Tuning a minibinder against an anti-sigma B factor antagonist

The starting design is a 64-residue helical minibinder that lays its first and fourth helices across the strands and neighbouring loops of its target, the anti-sigma B factor antagonist from Nonomuraea. Every structure and binding outcome here is computed rather than measured.

Target sequence: MEERGQGQKDGLAIGMWHSDVCPVIGLQGELQAATIGDFFDQMGRVLADRPDVVVVDLSRVAFCDFDGVSALAGADRRARQLGARLVLAGAQGRCAQILHRTGLDRILRPLPIEAQAATTMPA

Starting binder: MSSFEKYIAPASPKTRKVMREIHDIGKNGGTAEEVRKLVEKHNSPGVKVAAAVALLAILKREEQ

Backbone model:
């Protein structure tokens, strides 16, 4: 009883990088029903500043299910209503797989330079 | 410590070095091609995140 479980699914740590051009919301751990509230709270704080673009860093997301994808889609709708573009970056493993299966990776491109898009688009 | 340095601190030393190079390219008037070359050579998830931000910085300068 002295050790915490290593397989907890509801852990999400959120970091911020306030770059000169956009806020970056870093997600670490699990994006799922138990953790999407924390993500929405942070997104709300970020969108209150009315940025043009928000980057969501998924590079450290170990687990993402359909509730997590729905949260990302909901955040995108909310950002667009406030004039912001949401960019998903760094998804890997299972997170990248579910984004691909749901089509969200095609809607929210990981690299935002679309006017030059034909030469080095990520797969 | 800058927001960037705090943010990348969890990454491996190799990844942090590349993320710094990309960040510097975005800050200091470098080109999208320089960023893409580093991503192609060091194709890690953290490097891709740094690249997304650097490319946004470059794009905004070109629009202005």

On binder helix 1, Ser3 hydrogen bonds to the backbone of target His18, and Phe4 rests against target Trp17. Binder Tyr7 lies across target Met16, Trp17, Gly26 and Asp57 and hydrogen bonds to that aspartate. In the following loop, Pro10 meets target Arg60.

Along binder helix 4, Pro45 sits against target Ser59, Gly90 and Gln92, and Val49 against target Asp57 and Ala89. Binder Val53 touches target Trp17, while binder Leu56 touches the target's own Val53. Binder Ala57 and Lys60 both meet target Val21, and the lysine also hydrogen bonds to its backbone and forms a salt bridge with target Asp52. Each variant is compared with the current lead, initially this design.

With H23G, in helix 2, the binder is predicted to hold the target far less firmly. Binder His23 only grazes target Trp17, yet with glycine there the complex has no reliable modelled arrangement. So light a contact hardly explains the loss. Glycine is a poor helix former, so the damage may be to the binder's own fold. His23 stays.

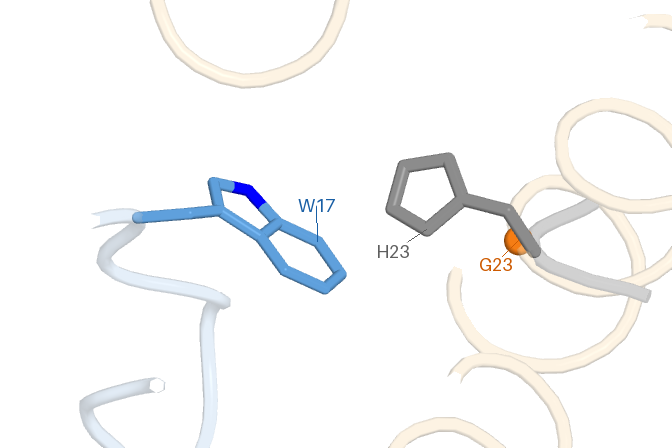
H23G beside target Trp17, with the old side chain in gray, the new residue in orange and the target in blue. Here and below, any dashes link polar atoms that lie close in one sampled model; the text goes by what most predictions agree on, which may be fewer bonds.

What L55I produces, in the prediction, is essentially unaltered binding. Leu55, on binder helix 4, brushes target Ile113, whereas isoleucine settles against target Pro112. One nonpolar contact appears to substitute for another, and the lead keeps its leucine.

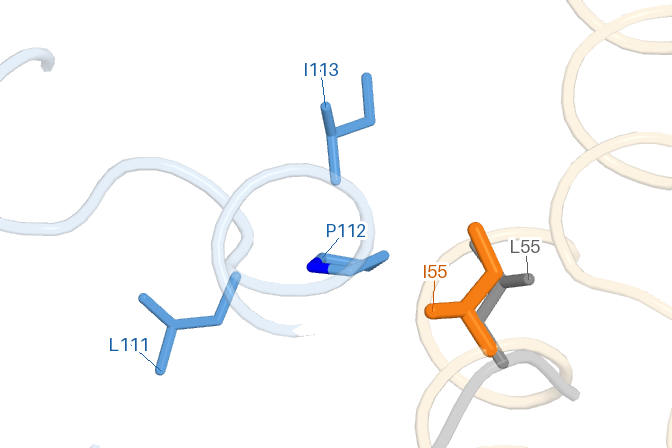
L55I with target Leu111, Pro112 and Ile113.

For the V49S variant, the interface is computed to bind far worse. Serine at this helix 4 position stays against target Asp57 and even hydrogen bonds to it, but gives up the valine's contact with target Ala89. Elsewhere, binder Ser3 loses its bond to target His18, and binder Tyr7 and Leu56 part from target Met16 and Val53, respectively. The new polar bond apparently cannot replace a nonpolar fit that helps seat both helices, so Val49 remains.

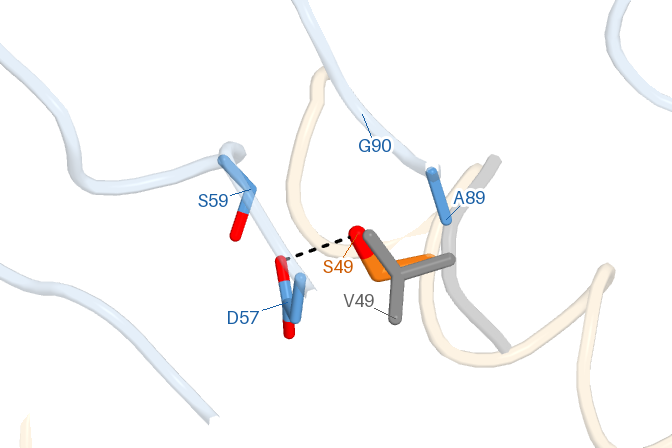
V49S among target Asp57, Ser59, Ala89 and Gly90.

The complex bearing K48R is predicted to be tighter than with the current lead. Lys48, on binder helix 4, has no lasting contact with the target, but arginine hydrogen bonds to the backbone of target Ala91. Both are positively charged, so the gain probably comes from the reach and hydrogen bonding geometry of the guanidinium group, which suits exposed loop backbone. K48R is carried forward.

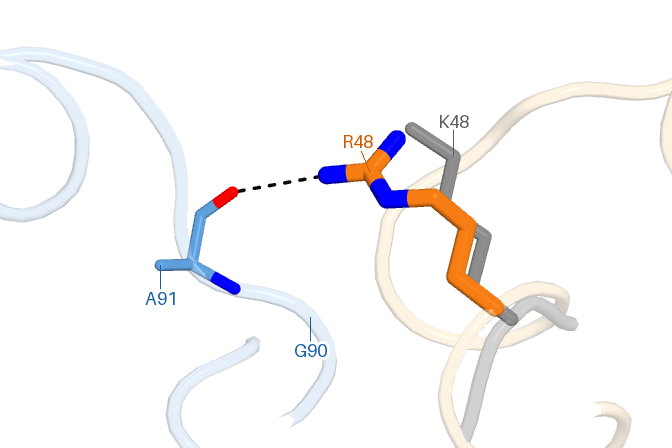
K48R next to target Gly90 and Ala91.

With P45G, the modelled association seems to improve. The proline ring near the start of binder helix 4 rests against target Ser59, Gly90 and Gln92. Glycine trades those contacts for a hydrogen bond from its own backbone to target Gln92, and binder Arg48 now also lies against target Gly90. Removing the ring frees a backbone NH and may let the helix approach the loop more closely. The current lead becomes P45G/K48R.

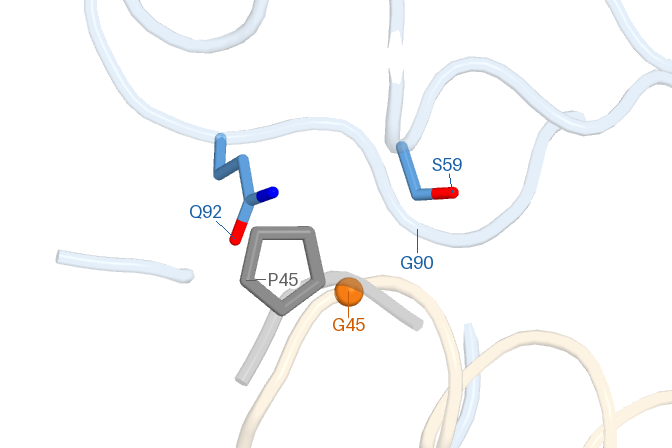
P45G with target Ser59, Gly90 and Gln92.

With Y7F, the binder is expected to grip the target less firmly. Phenylalanine on helix 1 still covers target Trp17, Gly26 and Asp57, and touches target Val24 in place of Met16. Lacking the hydroxyl, however, it cannot hydrogen bond to Asp57. That bond is the likeliest reason tyrosine suits this partly polar patch, and Tyr7 is retained.

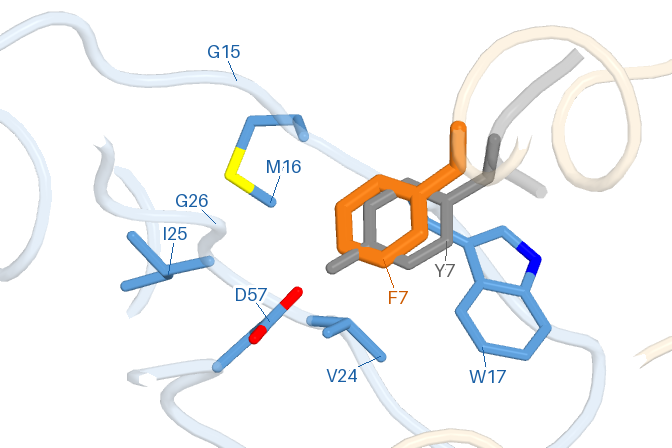
Y7F against target Met16, Trp17, Val24, Gly26 and Asp57.

G45I produces much weaker predicted binding. Binder Gly45 makes its backbone hydrogen bond to target Gln92, while the isoleucine variant cannot be placed on the target with any confidence. A bulky, beta-branched side chain plausibly crowds a spot that accommodates the compact proline and does better with glycine. The change is dropped.

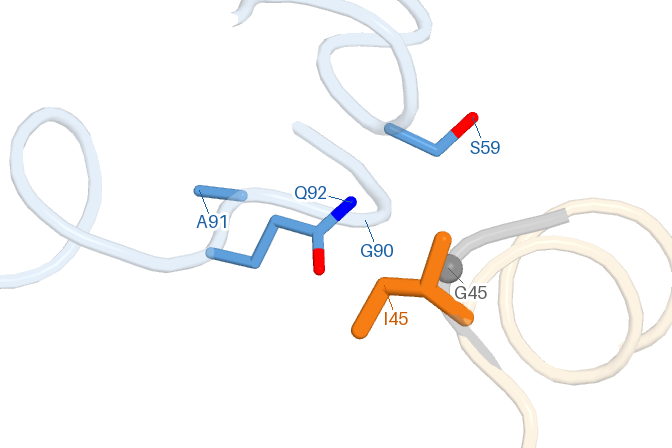
G45I facing target Ser59, Gly90, Ala91 and Gln92.

For the R48N variant, the modelled interface binds much worse. Binder Arg48 lies along target Gly90 and bonds to the backbone of target Ala91, but asparagine only skims target Ala89 and Gly90. It can donate hydrogen bonds too, but is presumably too short to deliver one here. Arginine stays.

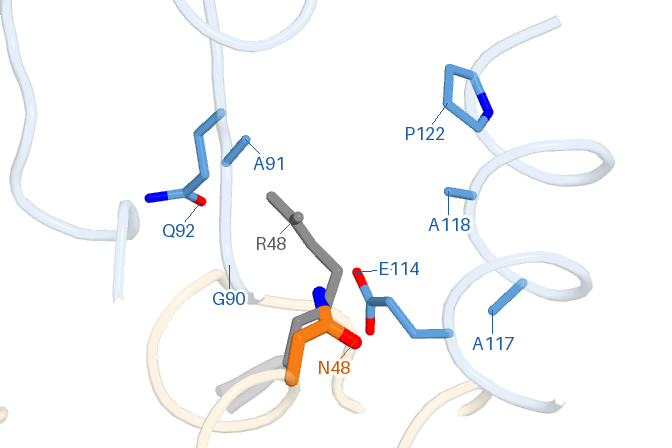
R48N near target Gly90, Ala91 and Gln92.

The complex formed with V53A is computed to be far looser than with the current lead. Alanine on binder helix 4 still touches target Trp17, as valine does, but binder Ser3 loses its hydrogen bond to the backbone of target His18. The contacts only partly explain so large a drop. A lone methyl group may underfill the space beside the tryptophan, and the lead keeps valine.

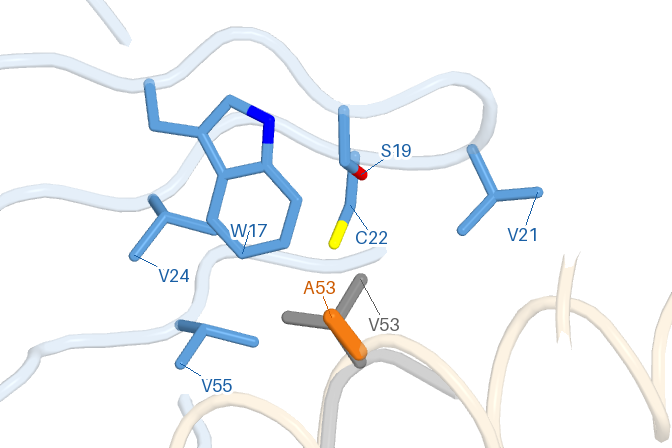
V53A with target Trp17, Ser19, Val21, Val24 and Val55.

With V49I, the predicted association seems to deteriorate sharply. Isoleucine meets target Asp57 and Ala89 just as valine does, but binder Gly45, a helical turn away, loses its bond to target Gln92. The extra carbon may prop the helix away from the loop. Taken with the serine result, this suggests a site that selects for both size and nonpolar character, and Val49 is kept.

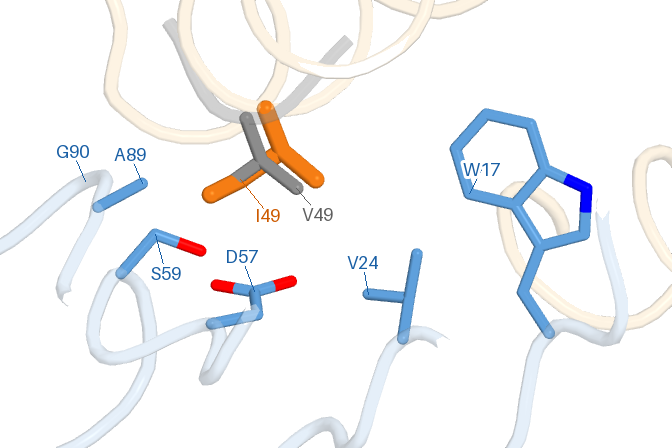
V49I among target Trp17, Val24, Asp57 and Ala89.

With K27L, the binder is predicted to hold the target about as firmly as before. At this helix 2 position, lysine and leucine alike make only glancing contact with target Asp20. Losing a positive charge near an aspartate might look costly, but this pair seems too peripheral to matter. The change is not adopted.

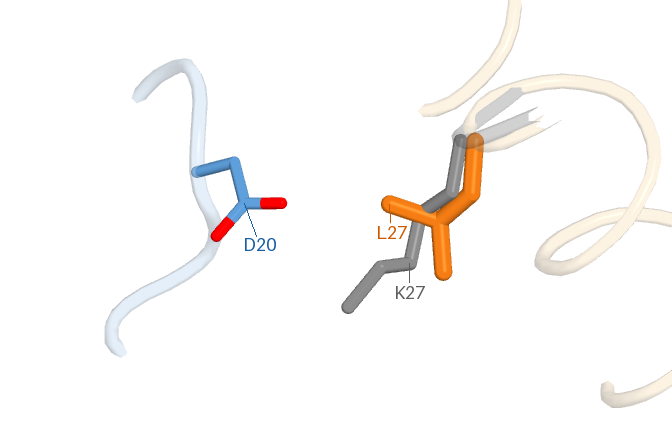
K27L beside target Asp20.

What R48F produces is far weaker computed binding. In place of the arginine's hold on target Gly90 and Ala91, the ring merely brushes target Gly90 and Pro110, and binder Gly45 loses its bond to target Gln92. A phenyl group has no donor to offer the loop backbone, and bulk alone is apparently no substitute. The lead is unchanged.

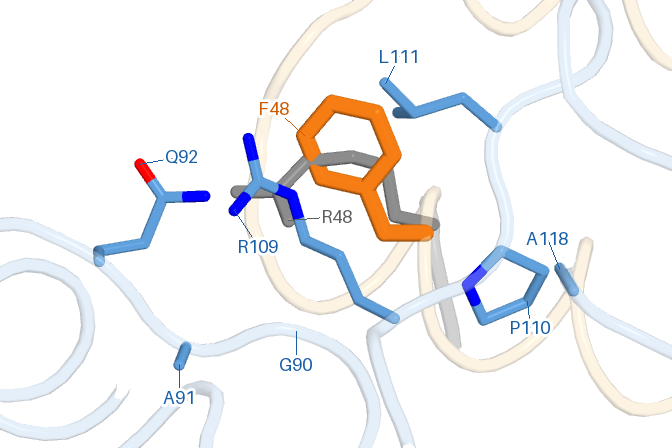
R48F near target Gly90, Ala91, Gln92 and Pro110.

For the R48Q variant, the interface is predicted to bind worse. Glutamine preserves the contact with target Gly90 but not the hydrogen bond to target Ala91, and the bond from binder Gly45 to target Gln92 goes as well. Keeping that Gly90 contact may be why it costs less than asparagine or phenylalanine. Arg48 remains in place.

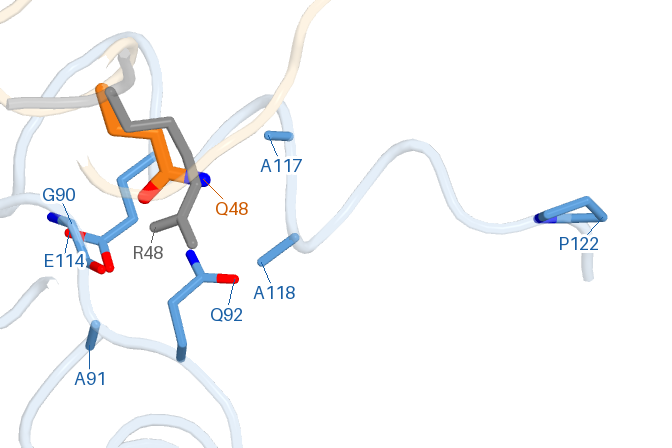
R48Q alongside target Gly90, Ala91 and Gln92.

The complex bearing S3E is expected to be tighter than with the current lead. Ser3, on binder helix 1, bonds only to the backbone of target His18. Glutamate keeps that interaction, adds a hydrogen bond to the histidine side chain, and lies against target Trp17 and His18. Its greater length and its carboxylate probably let it engage more of this strand. The current lead becomes S3E/P45G/K48R.

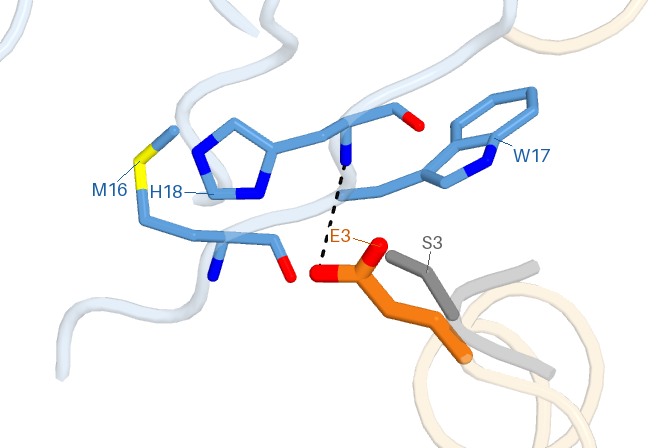
S3E with target Met16, Trp17 and His18.

With A51G, the computed association seems to weaken. Neither residue makes a persistent contact with the target, so the interface offers no direct explanation. Position 51 lies within binder helix 4, and glycine may loosen the helix that presents Arg48, Val49 and Val53. Alanine is retained.

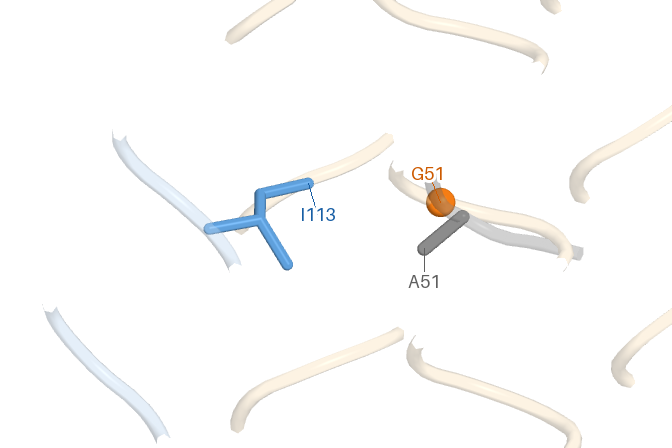
A51G with target Ile113.

With G46P, the modelled binder holds the target about as firmly as the current lead does. Binder Gly46 grazes target Ser59 and proline makes fuller contact with it, while binder Tyr7 loses its close packing against target Asp57. Proline is often tolerated in the first turn of a helix, and the gain and loss may cancel. Gly46 stays.

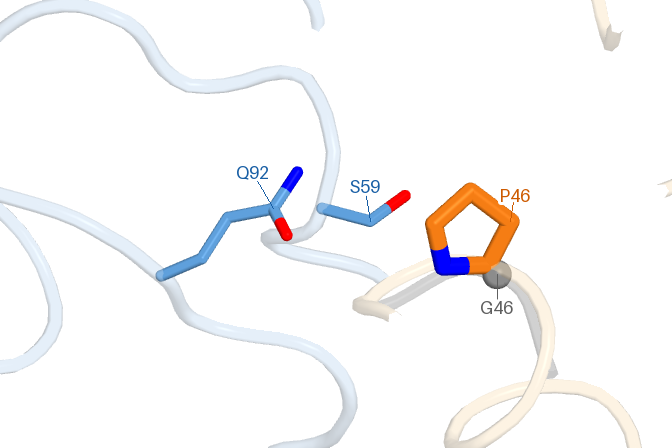
G46P next to target Ser59 and Gln92.

V53M produces much weaker predicted binding. Binder Val53 rests against target Trp17, whereas methionine makes only faint contacts with target Ser19, Val21, Val24 and Val55, and the binder shifts on the target. Binder Glu3 loses its packing and side-chain hydrogen bond with target His18, and binder Tyr7 leaves target Met16. The longer side chain probably does not fit, and since alanine also fares badly, the site seems to call for something valine-sized. The change is dropped.

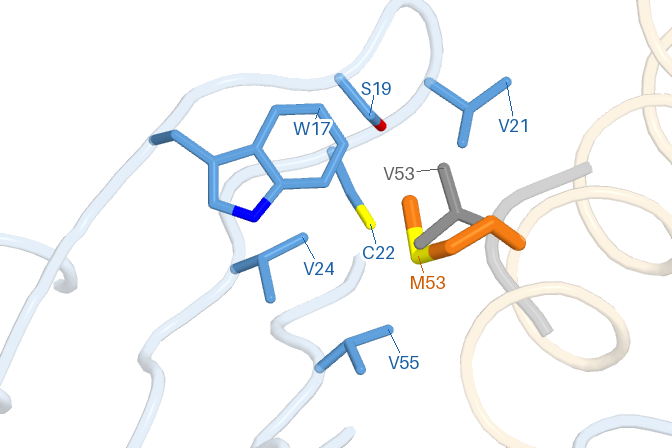
V53M among target Trp17, Ser19, Val21, Val24 and Val55.

The best design overall is S3E/P45G/K48R, which is predicted to bind far better than the start and has a confidently modelled interface. In that model, binder His23, Leu55 and Leu59 also rest against target Trp17, Ile113 and Gln116, respectively, while binder Leu56 and Lys60 no longer figure among the steady contacts.

Final binder: MSEFEKYIAPASPKTRKVMREIHDIGKNGGTAEEVRKLVEKHNSGGVRVAAAVALLAILKREEQ

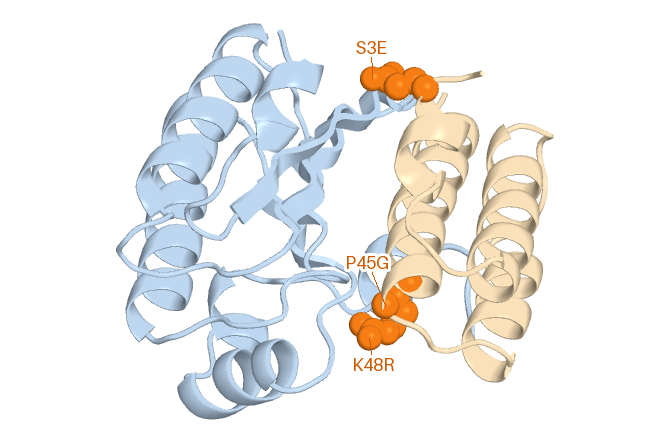
The whole final complex, with the target in pale blue, the binder in pale orange and the S3E/P45G/K48R changes as orange spheres.

Against this target, the predictions favor a binder that surrounds target Trp17 with well-fitted side chains and adds hydrogen bonds around that patch. On binder helix 1, that means a long acceptor such as glutamate at position 3 for target His18, and tyrosine at 7, whose ring covers the strands while its hydroxyl reaches target Asp57. Binder Phe4 also touches the tryptophan, though no variant tests it. On helix 4, they favor compact, nonpolar valines at 49 and 53, with glycine at 45 and arginine at 48 to engage the target loop from Gly90 to Gln92.

The predictions disfavor shrinking or enlarging either valine, putting bulk at binder position 45, removing the Tyr7 hydroxyl, and replacing Arg48 with a shorter or aromatic side chain. They also disfavor glycine at binder positions 23 and 51, so its benefit at 45 looks specific to that spot. Binder positions 27, 46 and 55 tolerate the changes tried, with no predicted gain in binding.